The target is a bacterial HPr family phosphocarrier protein.

Target sequence: MQTITYKITDPRGIHARPAGQLVKLISGYKSSCKMGKADQLIDGKRLLLVMKLAIQQGEEMVLQFDGPDEVEAAEAAKQFLQANL

Starting minibinder sequence: STPLQREFDRLFNRFSRLLRRLLRAAARGARIPRIRREINRLFRQISRTYRQAIRIANELIRRGIDPAYHREMRGILQTLHRYLVEYVRELN

Here is the predicted structure of the unmutated complex.
Amino acid sequence: MQTITYKITDPRGIHARPAGQLVKLISGYKSSCKMGKADQLIDGKRLLLVMKLAIQQGEEMVLQFDGPDEVEAAEAAKQFLQANL
Amino acid sequence: STPLQREFDRLFNRFSRLLRRLLRAAARGARIPRIRREINRLFRQISRTYRQAIRIANELIRRGIDPAYHREMRGILQTLHRYLVEYVRELN
């Protein structure tokens, strides 16, 4: 299992465009993904659920990857978040 | 970017803002009558914005203006709007 914690910097927080792009990226990996706030993780491959998280600027988001490509998936997600959120 | 691309970006951003407002309202209590009326009002605004954004995306794709990107953005809108239609139907 690979775990990432990331603090959102975009003033709009997580919104439809980067949320959709993140989910598409994650869905390209075999590993499962859970994401959200530490006490409420949801399926990170489900775009509407990701939008429901309502994570805002300055809040931390946790992502957990579990599977055969979990290291690659976690690294790709980290790079996407740093570049886009 | 072209004027048509900028118009699509404005509509996409408006869709995203209205969606977030709807989801926040739902979290406060979707079964509360005043909040349900707000959700229905936002859903109508989202649906209008959605239709406008889809029309612009289709035109950008037809013109060959970054068509892979605009197909991706269209797909995001379609997926979210479909889920909202189902959600609002179940609420009402």

All structures and outcomes here are computed predictions, and none has been measured in an experiment.

## Candidate 1: R20T+L80V

The R20T+L80V variant is predicted to bind more weakly than the parent, the best design so far, which here is the starting sequence. In the parent, binder R20 hydrogen-bonds to the backbone of target R12, and binder L80 rests against target L47. Shorter side chains may fail to reach these partners, but the variant has no reliable pose, and neither edit can be blamed alone.

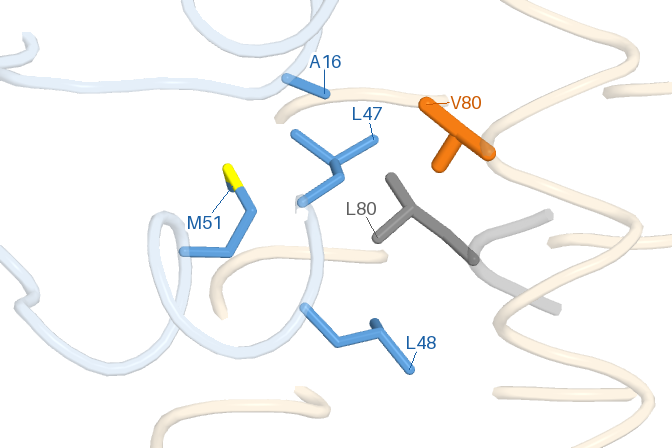
L80V beside target A16, L47, L48 and M51, with the old side chain in gray, the new one in orange and target residues in blue. Dashes in these pictures mark polar contacts in a single prediction; the text counts only contacts that most of the models share.

## Candidate 2: L23N

In the L23N variant, the predicted bond with the target is weaker than in the parent. L23, on binder helix 1, lies against target M51 and K52. The variant's placement is uncertain, but a polar amide is probably a poor partner for methionine and the hydrocarbon stem of lysine.

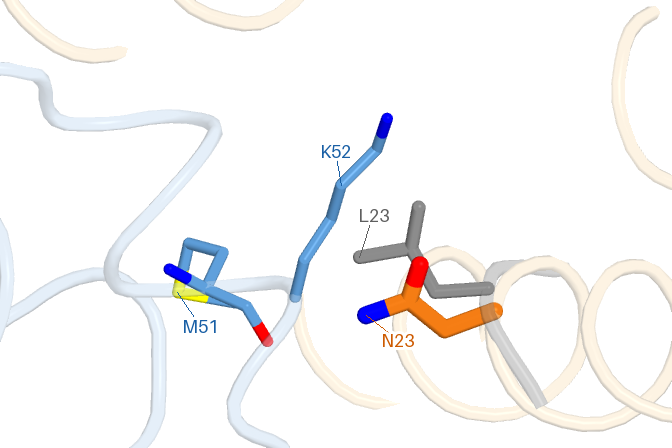
L23N laid onto the parent's pose, with target M51 and K52.

## Candidate 3: L80R

There is reason to expect that L80R weakens binding. The edit puts a long, charged side chain on binder helix 3, where leucine meets target L47. Burying a charge there is plausibly costly, though no dependable structure confirms this.

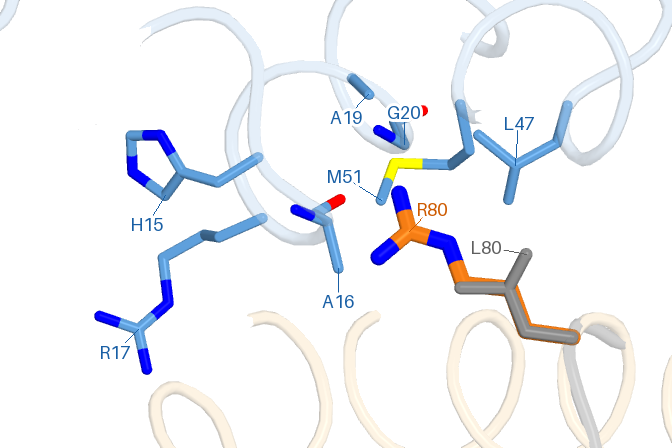
L80R laid onto the parent's pose, near target A16, G20, L47 and M51.

## Candidate 4: I76H+L80I

The I76H+L80I variant is expected to show weaker binding than the parent. Binder I76 covers target G20, and binder L80 meets target L47. Histidine brings a polar ring, while isoleucine moves the branch point closer to the backbone. Either could spoil the fit, and the new contacts cannot be assigned with confidence.

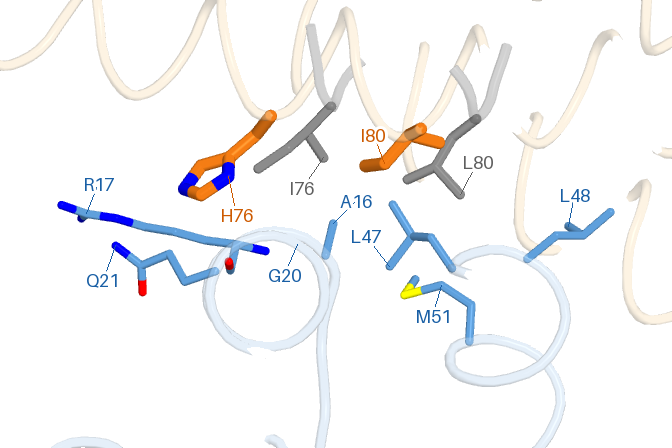
I76H+L80I among target residues including R17, G20, L47 and L48.

## Candidate 5: S16M

In the S16M variant, the modelled bond is about as strong as in the parent, so the edit is not kept. Binder position 16 trades a hydrogen bond to the backbone of target A16 for packing against that residue. Among other shifts, binder E72 gains a salt bridge to target R17, while binder L23 loses target M51. The gains and losses may cancel.

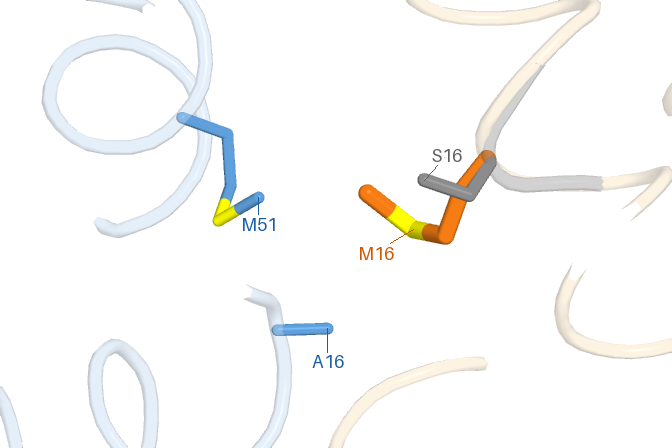
S16M with target A16 and M51, the parent laid onto the new pose.

## Candidate 6: L23M

L23M can be expected to make binding weaker. Methionine preserves the nonpolar character facing target M51 and K52, but it is unbranched and more flexible. Its position is unresolved, yet together with L23N the result suggests that leucine's shape matters as well as its hydrophobicity.

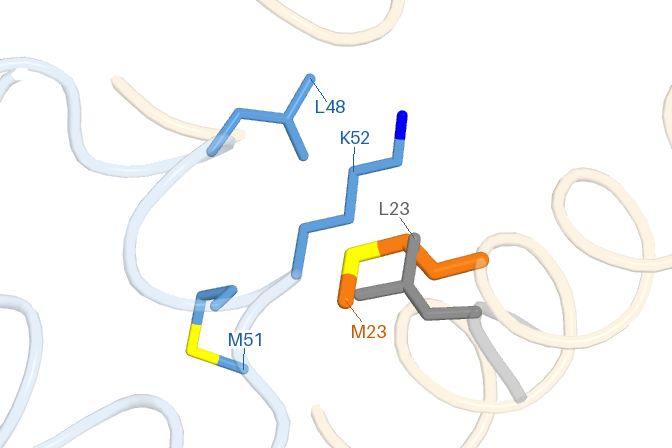
L23M beside target L48, M51 and K52.

## Candidate 7: E72K

The E72K variant is predicted to bind less well than the parent. Binder E72 only grazes target Q21 and K24, and the variant cannot be placed reliably, so contacts explain little. A reversed charge might be repelled by target K24 or R17.

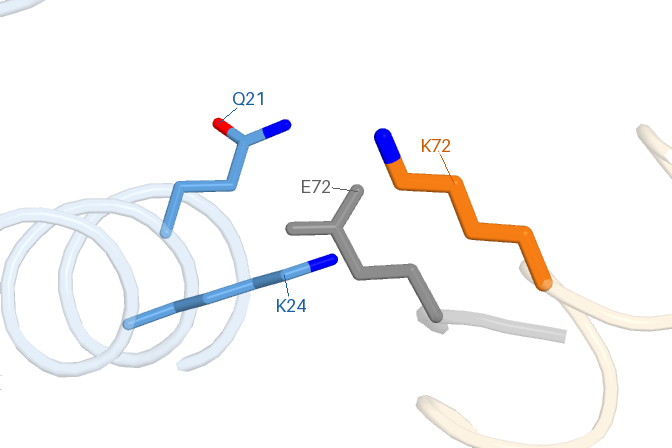
E72K laid onto the parent's pose, with target Q21 and K24.

## Candidate 8: L80W

In the L80W variant, the computed hold on the target is weaker than in the parent. No trustworthy arrangement emerges, but the indole may be too bulky for the space leucine occupies beside target L47.

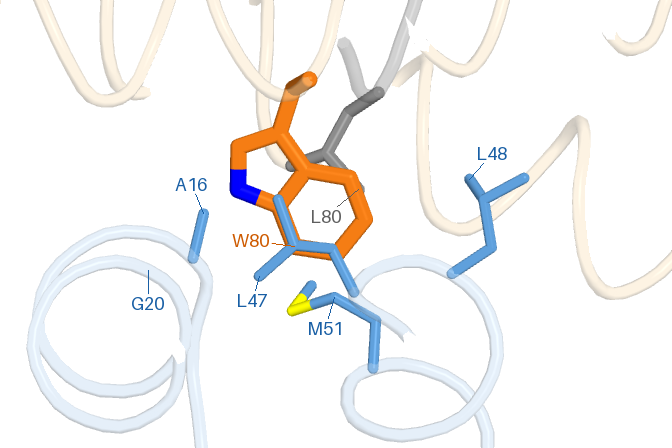
L80W with target A16, G20, L47, L48 and M51.

## Candidate 9: I76F

There is reason to expect that I76F makes binding weaker. Binder I76 sits over target G20, whose lack of a side chain lets the helices approach closely. A rigid ring could push them apart, although the variant's geometry is uncertain.

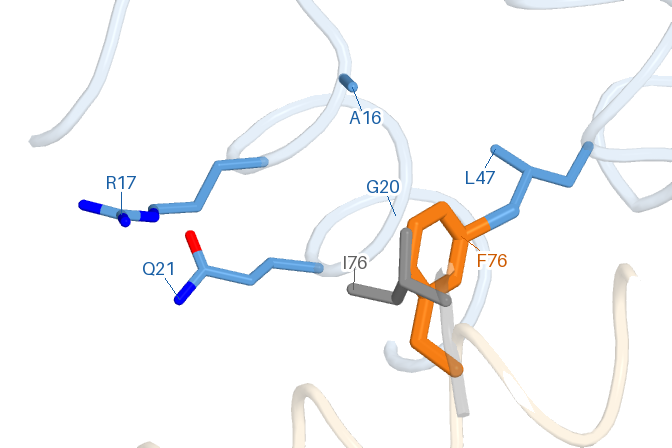
I76F with target A16, R17, G20, Q21 and L47.

## Candidate 10: Y83E

The Y83E variant is predicted to bind far more strongly and becomes the parent. Where tyrosine simply leans on target L48, glutamate packs against target L47 and L48 and hydrogen-bonds to their backbone. These residues begin a helix, where exposed backbone NH groups are likely to suit a carboxylate.

Elsewhere, binder E72 gains a hydrogen bond to target Q21, and binder I76 reaches target R17. Binder S16 loses its hydrogen bond to target A16, and binder M73 loses contact with target Q21.

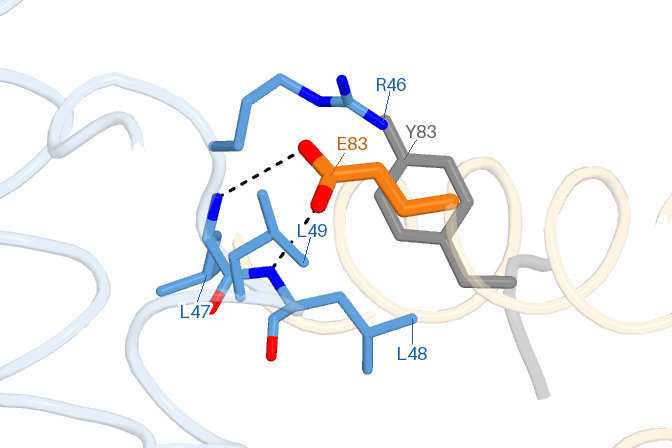
Y83E beside target R46, L47, L48 and L49.

## Candidate 11: I76W

In the I76W variant, the predicted bond is far weaker than in the new parent. Isoleucine fits against target R17 and G20, whereas the tryptophan variant finds no convincing placement. As with I76F, a ring probably demands more room than this site offers.

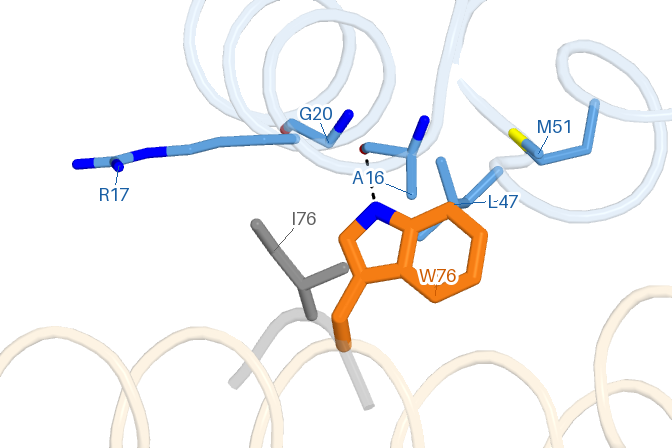
I76W with target A16, R17, G20, L47 and M51.

## Candidate 12: M73A+I76V

M73A+I76V is expected to leave binding about the same and is not carried forward. Binder A73 gives up most of methionine's contact with target R17. Binder V76 keeps target R17 but meets target A16 in place of G20. Smaller side chains thus seem tolerated, at least as this pair.

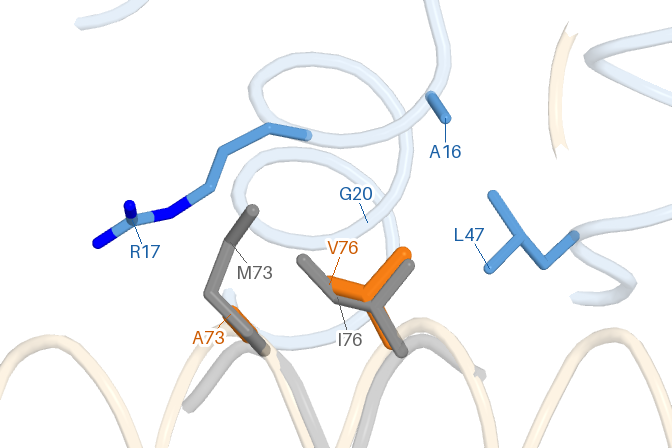
M73A+I76V with target A16, R17, G20 and L47.

## Candidate 13: E83D

The E83D variant is predicted to show weaker binding than the parent. Aspartate still touches target L48 but loses the backbone hydrogen bonds to target L47 and L48. The links from binder E72 to target Q21 and binder I76 to target R17 also go, though binder L19 gains target M51. Since the charge is unchanged, glutamate's extra reach appears to matter.

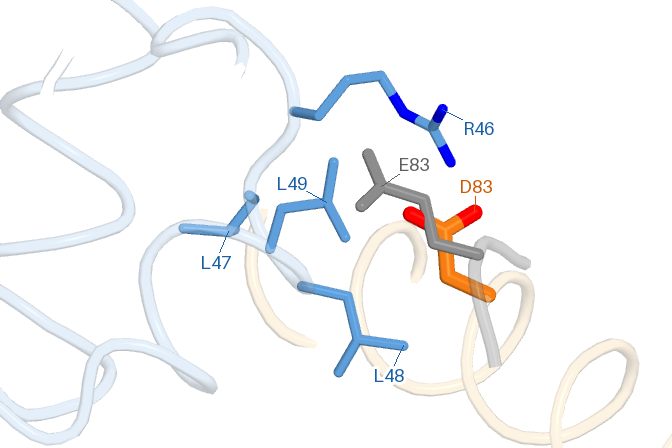
E83D beside target R46, L47, L48 and L49.

## Candidate 14: F12Y

In the F12Y variant, the modelled bond is weaker than in the parent. Binder F12 rests on target A16, while tyrosine instead hydrogen-bonds to the backbone of target R17. That bond may not repay the cost of stripping water from the hydroxyl.

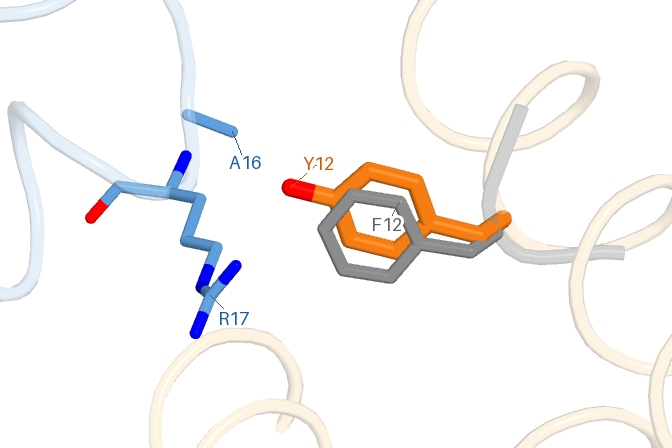
F12Y with target A16 and R17.

## Candidate 15: T79E+L80V

There is reason to expect that T79E+L80V makes binding far weaker. Both binder positions still meet target L47, but position 80 loses target L48, and binder I76 comes off target G20. Thinner packing or a charge beside a nonpolar patch could be responsible, and neither edit is tried alone.

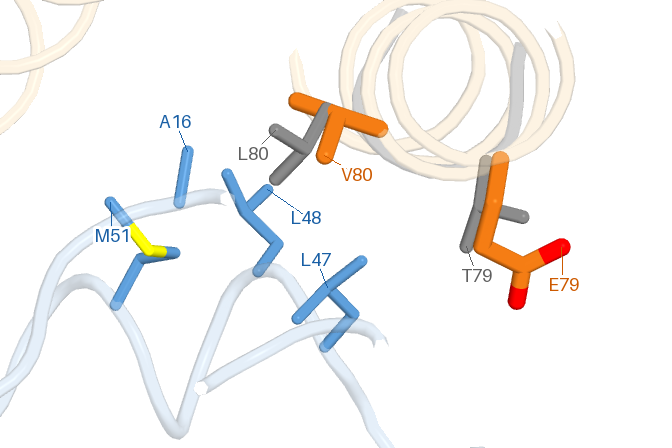
T79E+L80V with target A16, L47, L48 and M51.

## Candidate 16: S16D+Q78E

The S16D+Q78E variant is predicted to bind more strongly, and both edits join Y83E in the parent. Binder S16 only brushes target A16, whereas D16 hydrogen-bonds to its backbone and packs against target H15 and A16. Binder R20 also settles against target H15 and M51, and binder L80 reaches target A16.

Target A16 begins a helix, so a carboxylate may again be accepting an exposed backbone NH. Binder position 78 has no lasting target contact before or after, which makes S16D the likelier cause, though no variant isolates it.

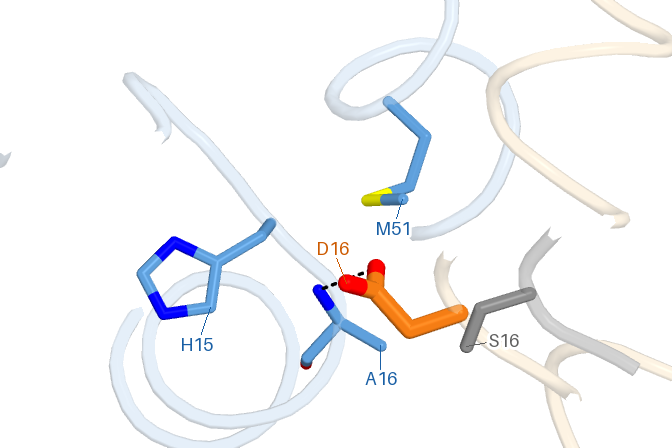
S16D beside target H15, A16 and M51.

## Candidate 17: Y69N

In the Y69N variant, the computed bond is about as strong as in the parent, which stays unchanged. Asparagine replaces the ring's packing against target R17 with a hydrogen bond, and binder E72 gains a salt bridge to the same arginine. This looks like an even exchange.

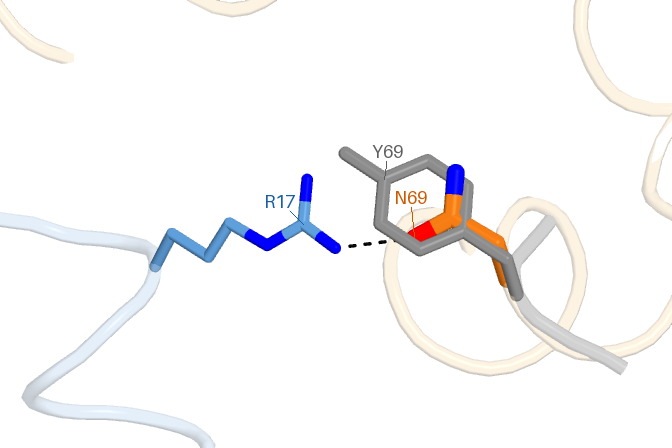
Y69N with target R17.

## Candidate 18: F12Y

F12Y, now made in the parent carrying D16, is expected to weaken binding. This time the ring keeps its packing against target A16 and R17 and adds a hydrogen bond to the latter's backbone, but binder R20 loses target H15. The result in both backgrounds suggests that the hydroxyl costs more than its bond returns.

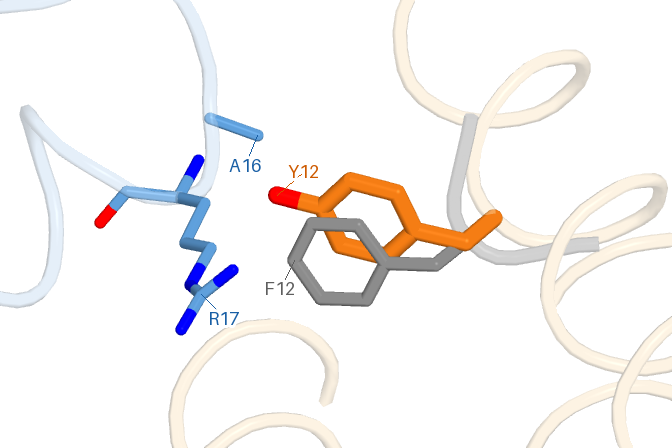
F12Y beside target A16 and R17.

## Candidate 19: Y69S+Y87H

The Y69S+Y87H variant is predicted to bind on par with the parent and is not kept. Binder S69 swaps packing against target R17 for a hydrogen bond. Binder H87 rests on target L48, where tyrosine only skims target L48 and K52. The edits may each be neutral or may offset one another.

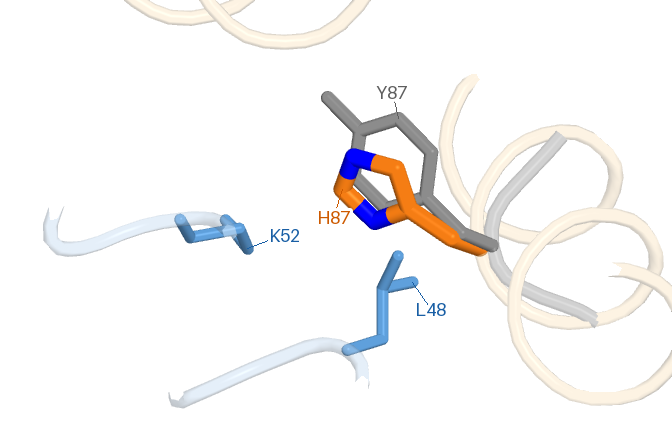
Y87H with target L48 and K52.

## Final design

The best design is S16D+Q78E+Y83E. It is predicted to bind far more strongly than the starting sequence, with a confidently modelled interface.

Final sequence: STPLQREFDRLFNRFDRLLRRLLRAAARGARIPRIRREINRLFRQISRTYRQAIRIANELIRRGIDPAYHREMRGILETLHRELVEYVRELN

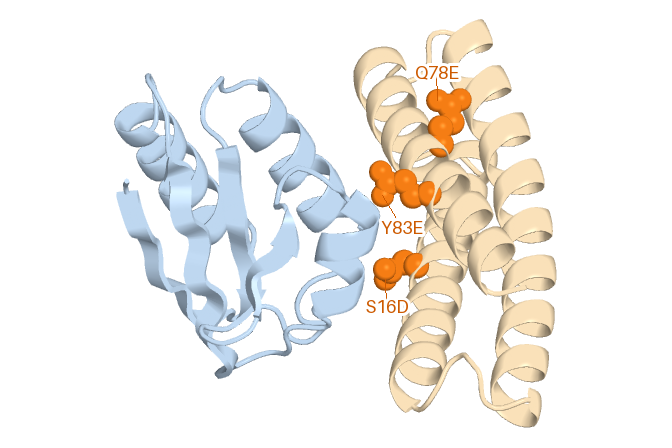
The final complex, with the target in pale blue, the binder in pale orange and the side chains changed from the start as orange spheres.

## What this target wants

The predictions favor carboxylates that reach the backbone where target helices begin. The clearest case is binder E83, which hydrogen-bonds to target L48 in the final model; aspartate appears too short there. Binder D16 plays a similar part at target A16, although its benefit is seen only alongside Q78E.

They also favor closely fitted nonpolar side chains. Binder F12 covers target A16 and R17, binder L19 and L23 meet target L48 and M51, binder I76 lies over target R17 and G20, and binder L80 meets target A16, L47 and L48. Binder R20, E72 and T79 add surrounding contacts, while positions 69 and 73, facing target R17, seem more forgiving.

On the binder, the predictions argue against rings at 76, replacing leucine at 23 or 80, tyrosine at 12, lysine at 72, and the T79E+L80V pair. An added hydrogen bond alone is no assurance of stronger predicted binding.